Scientist: The target is a DinB family protein from Acidobacteriota: MEIVAKVKTKLKLQDYRPGAIGSLLDEYERAVYDLKKVLEDVSDDAYVLVADAETKDEDCRSIETIMNHVVRAGKHYIRYIRESLSMEASPVESSKFAKDDIAVELDKVIAETEAVFLGRWDEINEKMTSVYINSGWGVRYNIDQMLEHAVVHILRHRRQIEKFKLILENN

The starting minibinder is: SEWEEAIAEYEEMIEAGEDLNGLLYELLLAYKESADNPEYRKEAKRLIEEVYNKLGIPFDKFDAAIDII

Structure prediction before any mutation:
């Protein structure tokens, strides 16, 4: 049996999610997979070390703070999308996940994002640009834009983690 | 002090009502980056709540905004 990355590598056409929203979720899942790969060789000690002591943003000081920020943001995007669709949404709790738990939490973010769309792909693909989200930071999104933001957010922080790994190696 | 002058400037901008969404983002960043100045952080939060009220945004969105940005 082939077990290597079968869940992460799509092998059949039906494994691709439908429409524009499905394609964004496929890329979101792929971005999360790539981020998890970058974390695989980070030691428990490196995970918590301060790599950027000069930043004024405490979420950006270490790999640990960045990764916890990423998980919380992912949960907030789910909440915003669910609220825009009049679905029940749970509060996002503060977190301080250890390295071994972060990969599981990222997988949960993808699974819970997908759960919003299961059984509703056609409906949501049709109305994704006409359902609006007023964020608490002064930006108005539609569902398409919120998912684009979520994917790019992963990509930005993967780049940041890659830079932190180099900073910590040169110590 | 520079932070007291910043607060006074923000108050004038809120009163004028110009570009409240842009101001909200700037205030949220000021709050997030002010852990070392409790008085400034407290004033920034007060102004954020005032802008939320003017924009009709429930203040329970504050924690999410801080976590996302």
């Amino acid at each position: 049996m082939e077990i290597v990355a079968k869940v992460k590598t799509k092998l059949k056409l039906q494994d691709y999610r439908p429409g524009a929203i499905g394609s964004l979720l496929d890329e979101y899942e792929r971005a999360v997979y790539d981020l998890k790969k970058v974390l695989e060789d980070v030691s428990d000690d490196a995970y918590v070390l301060v790599a950027d002591a000069e930043t004024k943003d405490e979420d950006c000081r270490s790999i640990e703070t960045i990764m916890n920020h990423v998980v919380r943001a992912g949960k907030h995007y789910i909440r915003y999308i669910r609220e825009s669709l009049s679905m029940e949404a749970s509060p996002v709790e503060s977190s301080k996940f250890a390295k071994d738990d972060i990969a599981v939490e990222l997988d949960k973010v993808i699974a819970e994002t997908e759960a919003v769309f299961l059984g509703r792909w056609d409906e949501i693909n049709e109305k994704m640009t006409s359902v609006y989200i007023n964020s608490g930071w002064g930006v108005r999104y539609n569902i398409d834009q919120m998912l684009e933001h979520a994917v790019v957010h992963i990509l930005r922080h993967r780049r940041q983690i890659e830079k932190f790994k180099l900073i910590l190696e040169n110590n | 002090s520079e932070w007291e002058e910043a607060i006074a400037e923000y108050e004038e901008m809120i009163e004028a009502g110009e570009d409240l969404n842009g101001l909200l983002y700037e205030l949220l960043l000021a709050y997030k980056e002010s852990a070392d100045n409790p008085e400034y952080r407290k004033e920034a939060k007060r102004l954020i709540e005032e802008v939320y009220n003017k924009l009709g945004i429930p203040f329970d969105k504050f924690d999410a905004a801080i976590d996302i940005i």

Colleague: Every structure and change in binding described here is predicted, not measured.

Scientist: In the first round, how does the binder mutation L24E affect binding strength?

Colleague: Predicted binding strength decreases. The binder's Leu24, in helix 2, rests against the target's Trp137, but with glutamate there is no reliable pose. A charge probably suits that aromatic surface poorly. The starting design remains the template, our best so far.

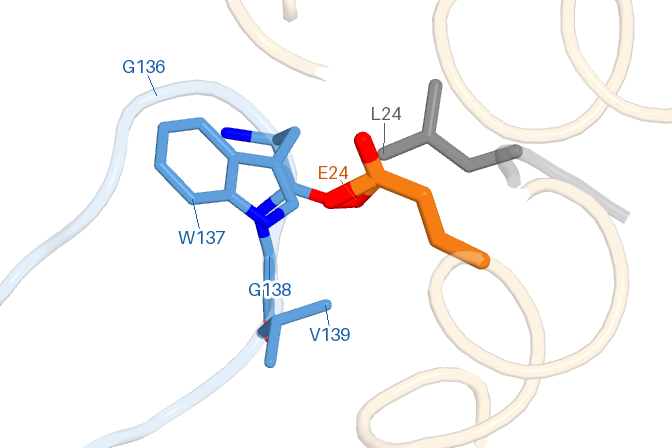
L24E near target Trp137, with the old side chain gray, the new one orange and target residues blue. In every panel, a dashed line is a polar contact in that particular model; a bond that most other predictions lack is treated as absent in the text.

Scientist: What affinity change is expected for I68V?

Colleague: An increase, so it joins the template. In binder helix 4, Ile68 touches the target's Ala73, His76, Tyr77, Tyr80 and Trp137. Valine keeps His76, Tyr77 and Trp137, and being smaller may fit more easily among these rings.

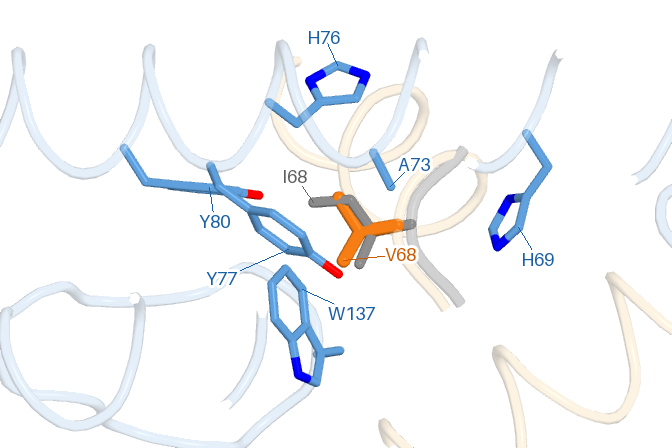
I68V among target Ala73, His76, Tyr77, Tyr80 and Trp137.

Scientist: Is A64S favourable for binding?

Colleague: Yes, it is predicted to be favourable, and it carries forward. Like alanine, serine at this helix 4 position touches the target's His76, but it adds packing and a hydrogen bond with Tyr80, which may explain the gain. Binder Lys61 now also meets target Tyr80, and binder Val68 reaches target Ala73, while binder Tyr25 leaves target Trp137.

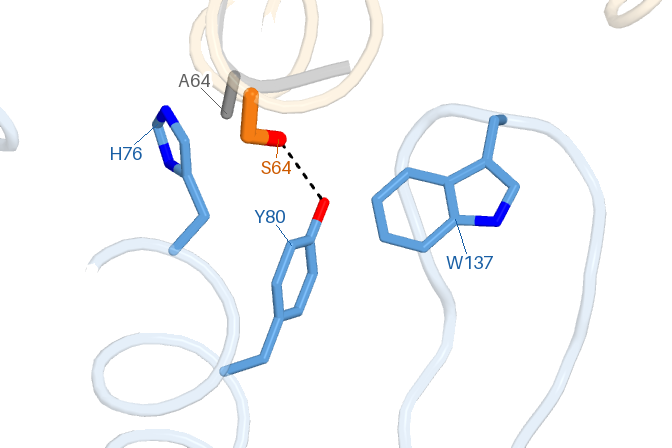
A64S beside target His76, Tyr80 and Trp137.

Scientist: True or false: K32Q/I57V/D60N binds less well than the template.

Colleague: True, far less well in the prediction, with no dependable pose. The binder's Lys32 forms salt bridges with the target's Asp57 and Asp59, which neutral glutamine cannot do. Binder Ile57 only grazes target Ser135, and binder Asp60 has no consistent partner. Losing the lysine is a plausible cause, but the mutations aren't separated.

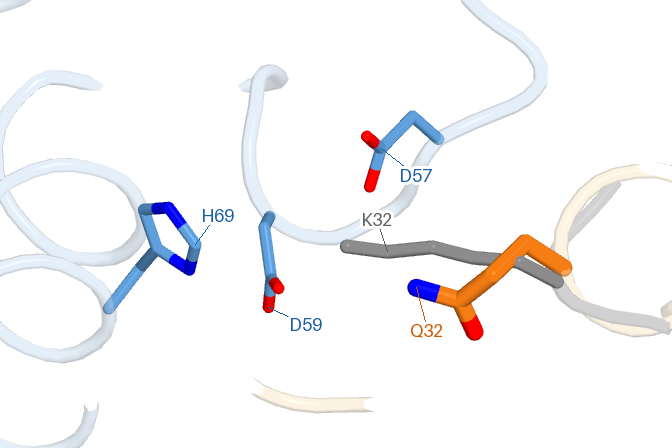
K32Q, overlaid on the template's pose, near target Asp57, Asp59 and His69.

Scientist: What does E33P/K61E/I66E do to binding strength?

Colleague: Computed binding strength falls sharply, and the binder's placement becomes uncertain. In the template, Glu33 touches target Lys56, Lys61 pairs with target Glu83, and Ile66 brushes target Asp59. Proline could disrupt helix 2, and either new glutamate could repel an acidic neighbour, so no single mutation takes the blame.

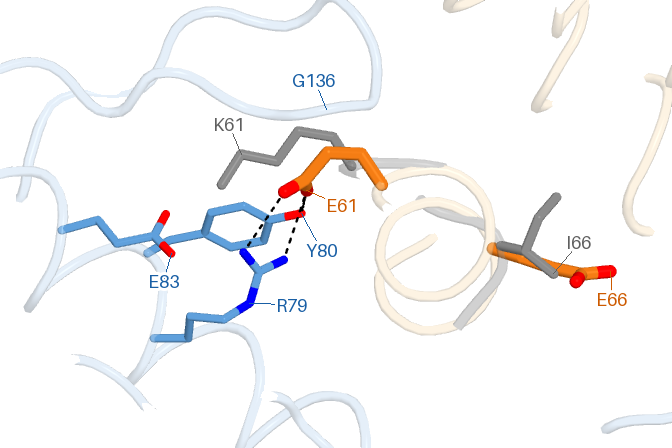
K61E/I66E with target Arg79, Tyr80, Glu83 and Gly136.

Scientist: What is the expected affinity change for S64Y?

Colleague: A large decrease. Tyrosine keeps the target's His76 and reaches Arg79, but loses serine's packing and hydrogen bond with Tyr80. Binder Val68 also loses target Ala73, suggesting that the bulky ring disturbs the seating of helix 4.

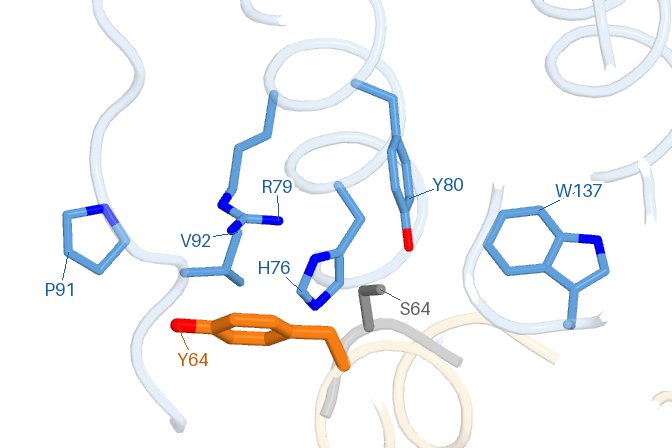
S64Y near target His76, Arg79 and Tyr80.

Scientist: Would N21R be a favourable change?

Colleague: Yes, the prediction is favourable, and the template takes it. In binder helix 2, Asn21 touches only the target's Gly138. Arginine adds hydrogen bonds to that residue's backbone and to target Asn134, and lies against target Arg140. Its reach apparently outweighs having a like charge nearby.

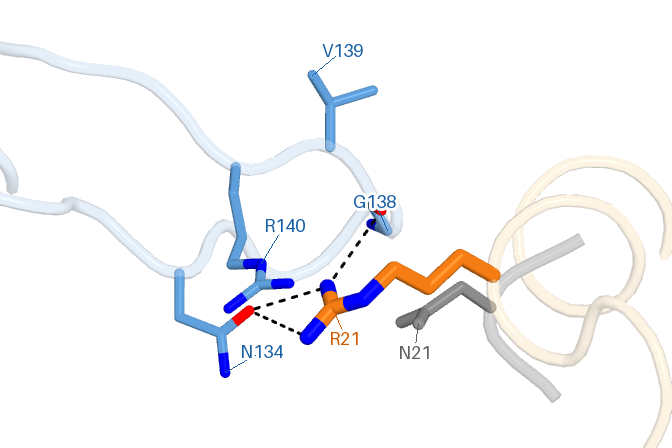
N21R beside target Asn134, Gly138 and Arg140.

Scientist: True or false: with A35S, the binder no longer binds as well as the template.

Colleague: False; it is predicted to bind about as well. The binder's loop residue Ala35 skims the target's Glu58. Serine packs against it and hydrogen-bonds to both Glu58 and the target's Lys56 backbone. Those bonds bring no clear benefit, perhaps because water competes for them, and the template keeps alanine.

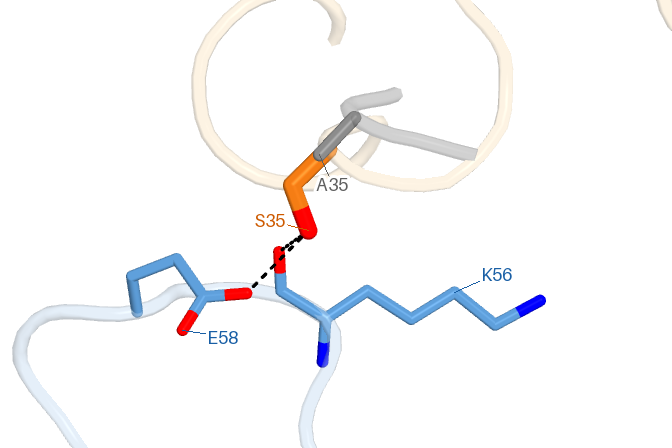
A35S beside target Lys56 and Glu58.

Scientist: How does binding strength respond to Y52N/K61L/I66T?

Colleague: It is predicted to drop steeply, with no trustworthy pose. This round replaces binder Tyr52, which hydrogen-bonds to the target's Gly136 backbone, and binder Lys61, the partner of target Glu83. Either loss could matter, and I66T can't be cleared, although the isoleucine hardly meets the target.

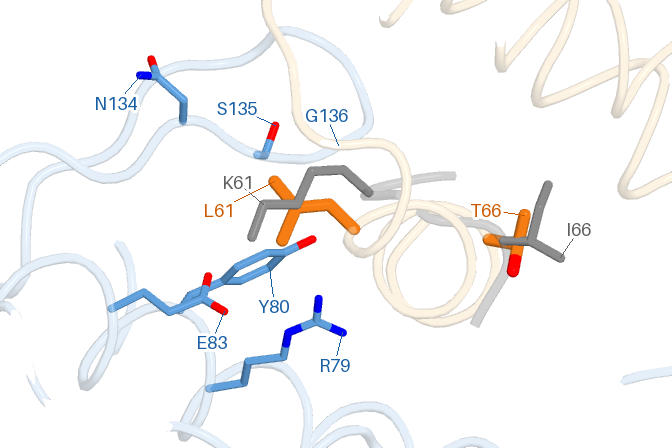
K61L/I66T with target Tyr80, Glu83 and Gly136.

Scientist: What affinity change should we expect from V68I?

Colleague: A decrease. The restored isoleucine touches the same target residues as valine: Ala73, His76, Tyr77 and Trp137. Elsewhere, binder Lys32 stops packing against target Asp59. The contacts explain little, but both directions of this swap favour the smaller side chain.

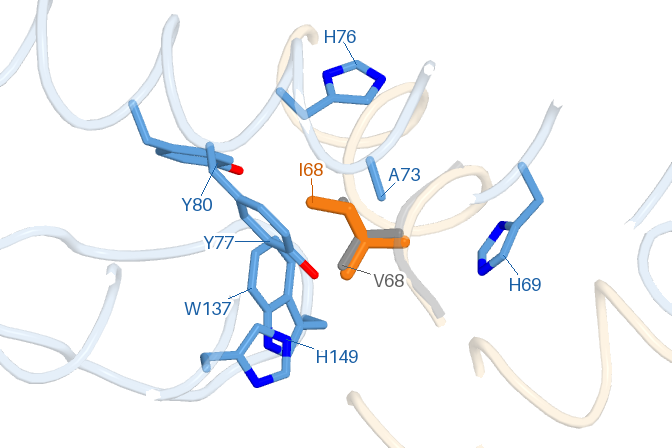
V68I among target Ala73, His76, Tyr77 and Trp137.

Scientist: Could you say whether Y52E is favourable?

Colleague: It is computed to be strongly unfavourable, leaving the pose unresolved. From binder helix 3, Tyr52 lies against the target's Gly136 and hydrogen-bonds to its backbone. Glycine leaves the backbone accessible to a flat ring, a role that shorter, charged glutamate probably cannot fill.

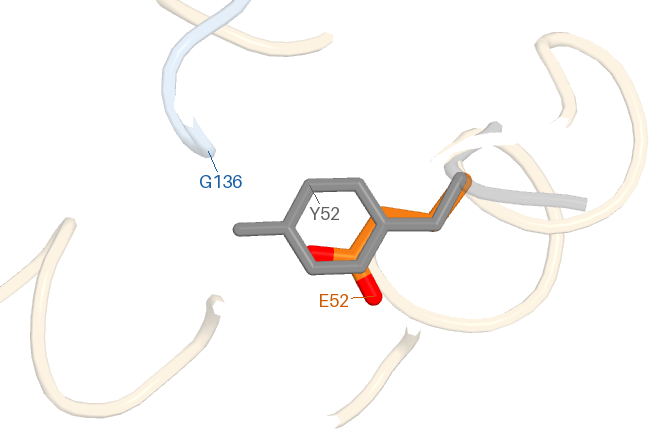
Y52E beside target Gly136.

Scientist: True or false: K61N weakens binding relative to the template.

Colleague: True, modelled binding is much weaker. Asparagine hydrogen-bonds to the target's Tyr80 and touches Gly136, but gives up the salt bridge to Glu83. Binder Arg21 also loses its hydrogen bonds to the target. Lysine's length and charge both seem useful here.

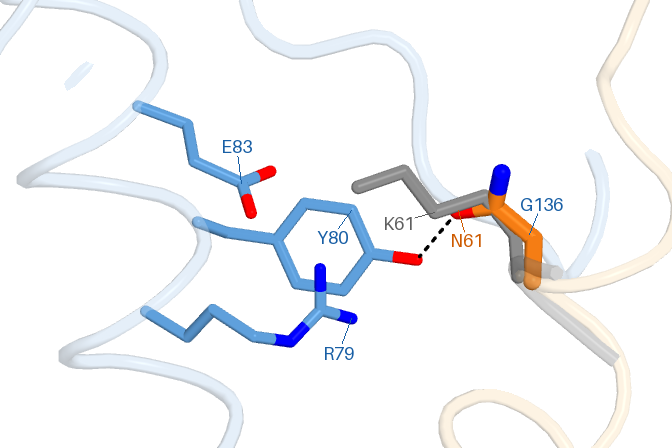
K61N near target Tyr80, Glu83 and Gly136.

Scientist: What is the impact of I57K on binding strength?

Colleague: Predicted strength decreases greatly, and no convincing pose emerges. In the current template, loop residue Ile57 sits against the target's Asn134. Lysine may put a charge where a branched, nonpolar side chain is needed, though that contact alone hardly explains so large a loss.

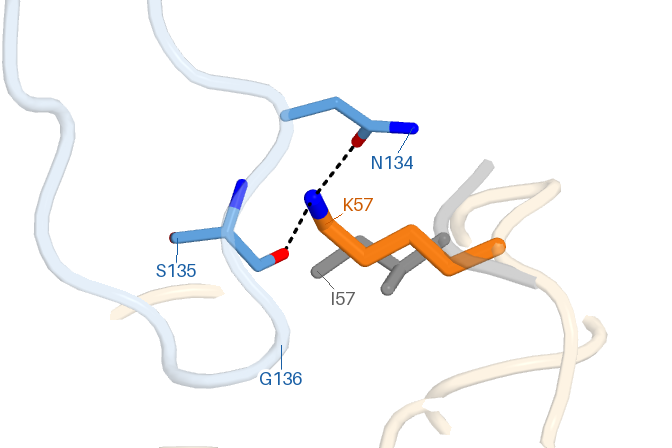
I57K near target Asn134, Ser135 and Gly136.

Scientist: And the expected affinity change for D67G?

Colleague: A large decrease, with no settled pose. The binder's Asp67 makes a salt bridge with target Arg72, a hydrogen bond to target His76 and, through its backbone, another to target His69. Glycine removes the carboxylate and may also loosen helix 4.

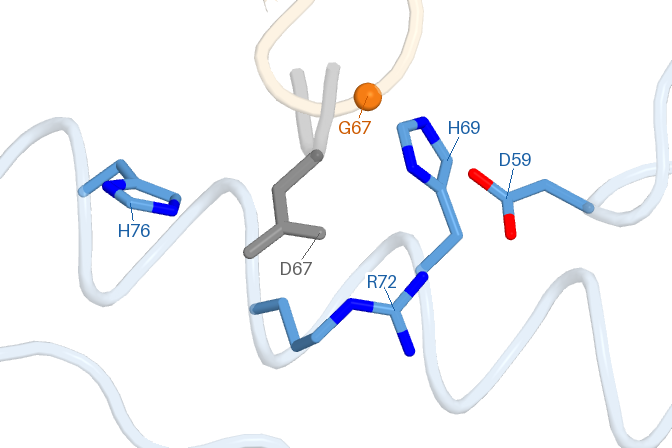
D67G near target His69, Arg72 and His76.

Scientist: Does S64E favour binding?

Colleague: No, it is predicted to be very unfavourable. Glutamate still hydrogen-bonds to the target's Tyr80 but leaves His76. Binder Lys61 loses target Tyr80, and binder Val68 loses target Ala73. Together with S64Y, this suggests that the position needs a small residue, and that a hydrogen bond alone is insufficient.

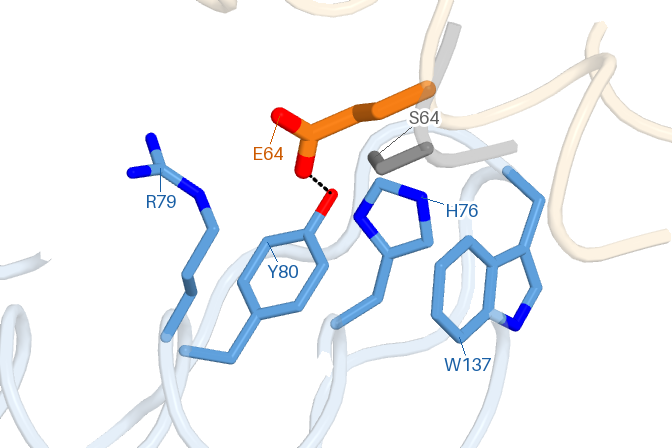
S64E beside target His76, Arg79 and Tyr80.

Scientist: True or false: V68M binds less well than the template.

Colleague: True, according to the prediction. Methionine keeps valine's target partners, while binder Lys32 again stops packing against target Asp59. The local contacts give no clear reason, but methionine, like isoleucine, may be too large for a comfortable fit.

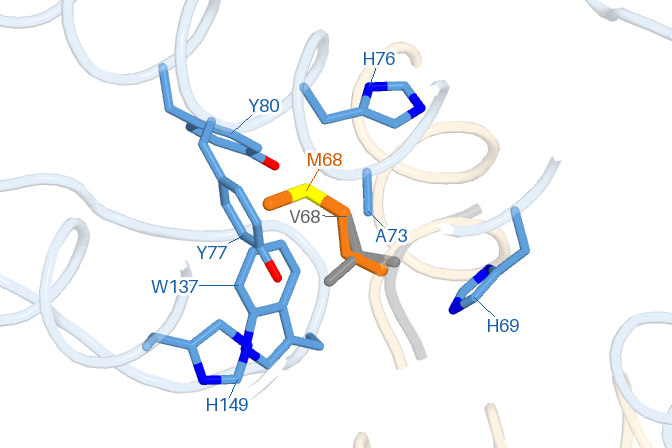
V68M among target Ala73, His76, Tyr77 and Trp137.

Scientist: How does R21Y change binding strength?

Colleague: Computed strength decreases. Tyrosine still touches the target's Gly138 but loses arginine's hydrogen bonds and its contact with Arg140. Like the original asparagine, it seems unable to replace a long, flexible hydrogen-bond donor.

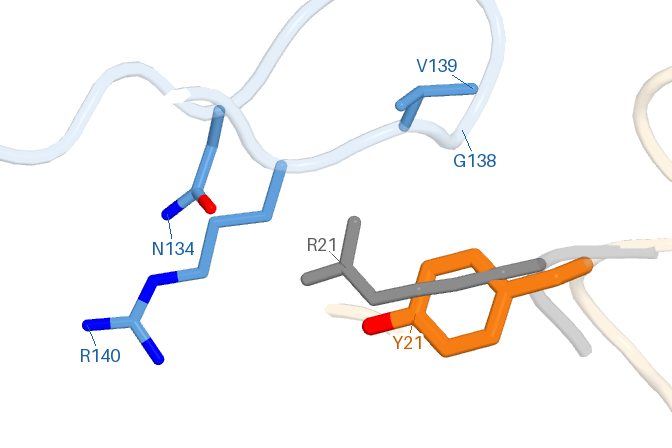
R21Y beside target Asn134, Gly138 and Arg140.

Scientist: What affinity change is expected for L28V/A35S/F59L?

Colleague: An increase, and all three enter the template. Binder Val28 keeps leucine's contact with target Trp137. Binder Ser35 hydrogen-bonds to the target's Lys56 backbone and touches Glu58, while binder position 59 has no consistent target contact before or after. Elsewhere, binder Asp36 meets target Lys56 and binder Asp60 pairs with target Arg79, though some contacts go, including binder Arg21's hydrogen bond to target Gly138. A35S alone is about neutral, so the gain presumably needs at least one of the other mutations.

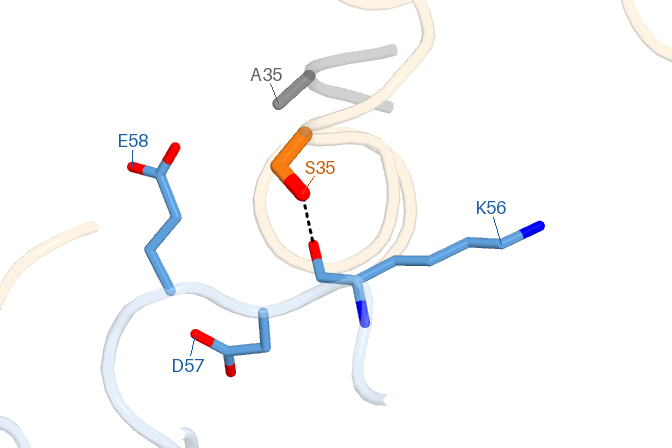
A35S beside target Lys56, Asp57 and Glu58.

Scientist: Which design is best overall?

Colleague: The one carrying N21R/L28V/A35S/F59L/A64S/I68V. It has a confidently modelled interface and is predicted to bind far better than the start: SEWEEAIAEYEEMIEAGEDLRGLLYELVLAYKESSDNPEYRKEAKRLIEEVYNKLGIPLDKFDSAIDVI

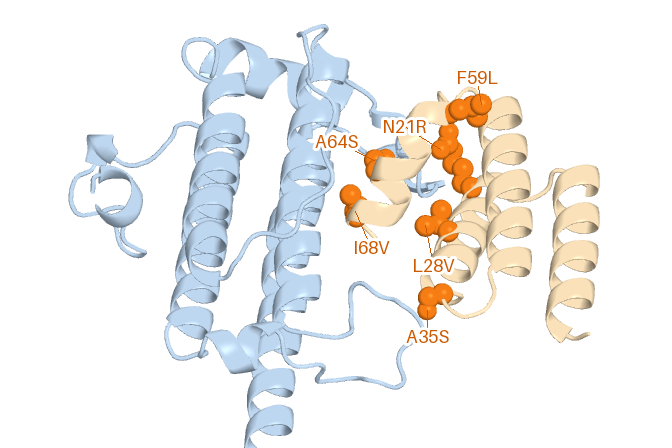
The final complex, with the target pale blue, the binder pale orange and side chains that differ from the start as orange spheres.

Scientist: So what does this target want from a binder?

Colleague: The predictions favour nonpolar cover for the target's Trp137, supplied by binder Leu24, Tyr25, Val28, Ala65, Val68 and Ile69. Near target His76 and Tyr80, compact binder residues do best: serine at 64 and valine at 68. Along the target stretch from Asn134 to Arg140, they favour the binder's long donor Arg21, aromatic Tyr52 and nonpolar Ile57.

They also favour complementary charges: binder Asp67 with target Arg72, binder Lys61 with target Glu83 and, less certainly, binder Lys32 with target Asp57 and Asp59. In the binder, they argue against glutamate at 24 or 52, lysine at 57, larger side chains at 64 or 68, and removing the charge at 61 or 67.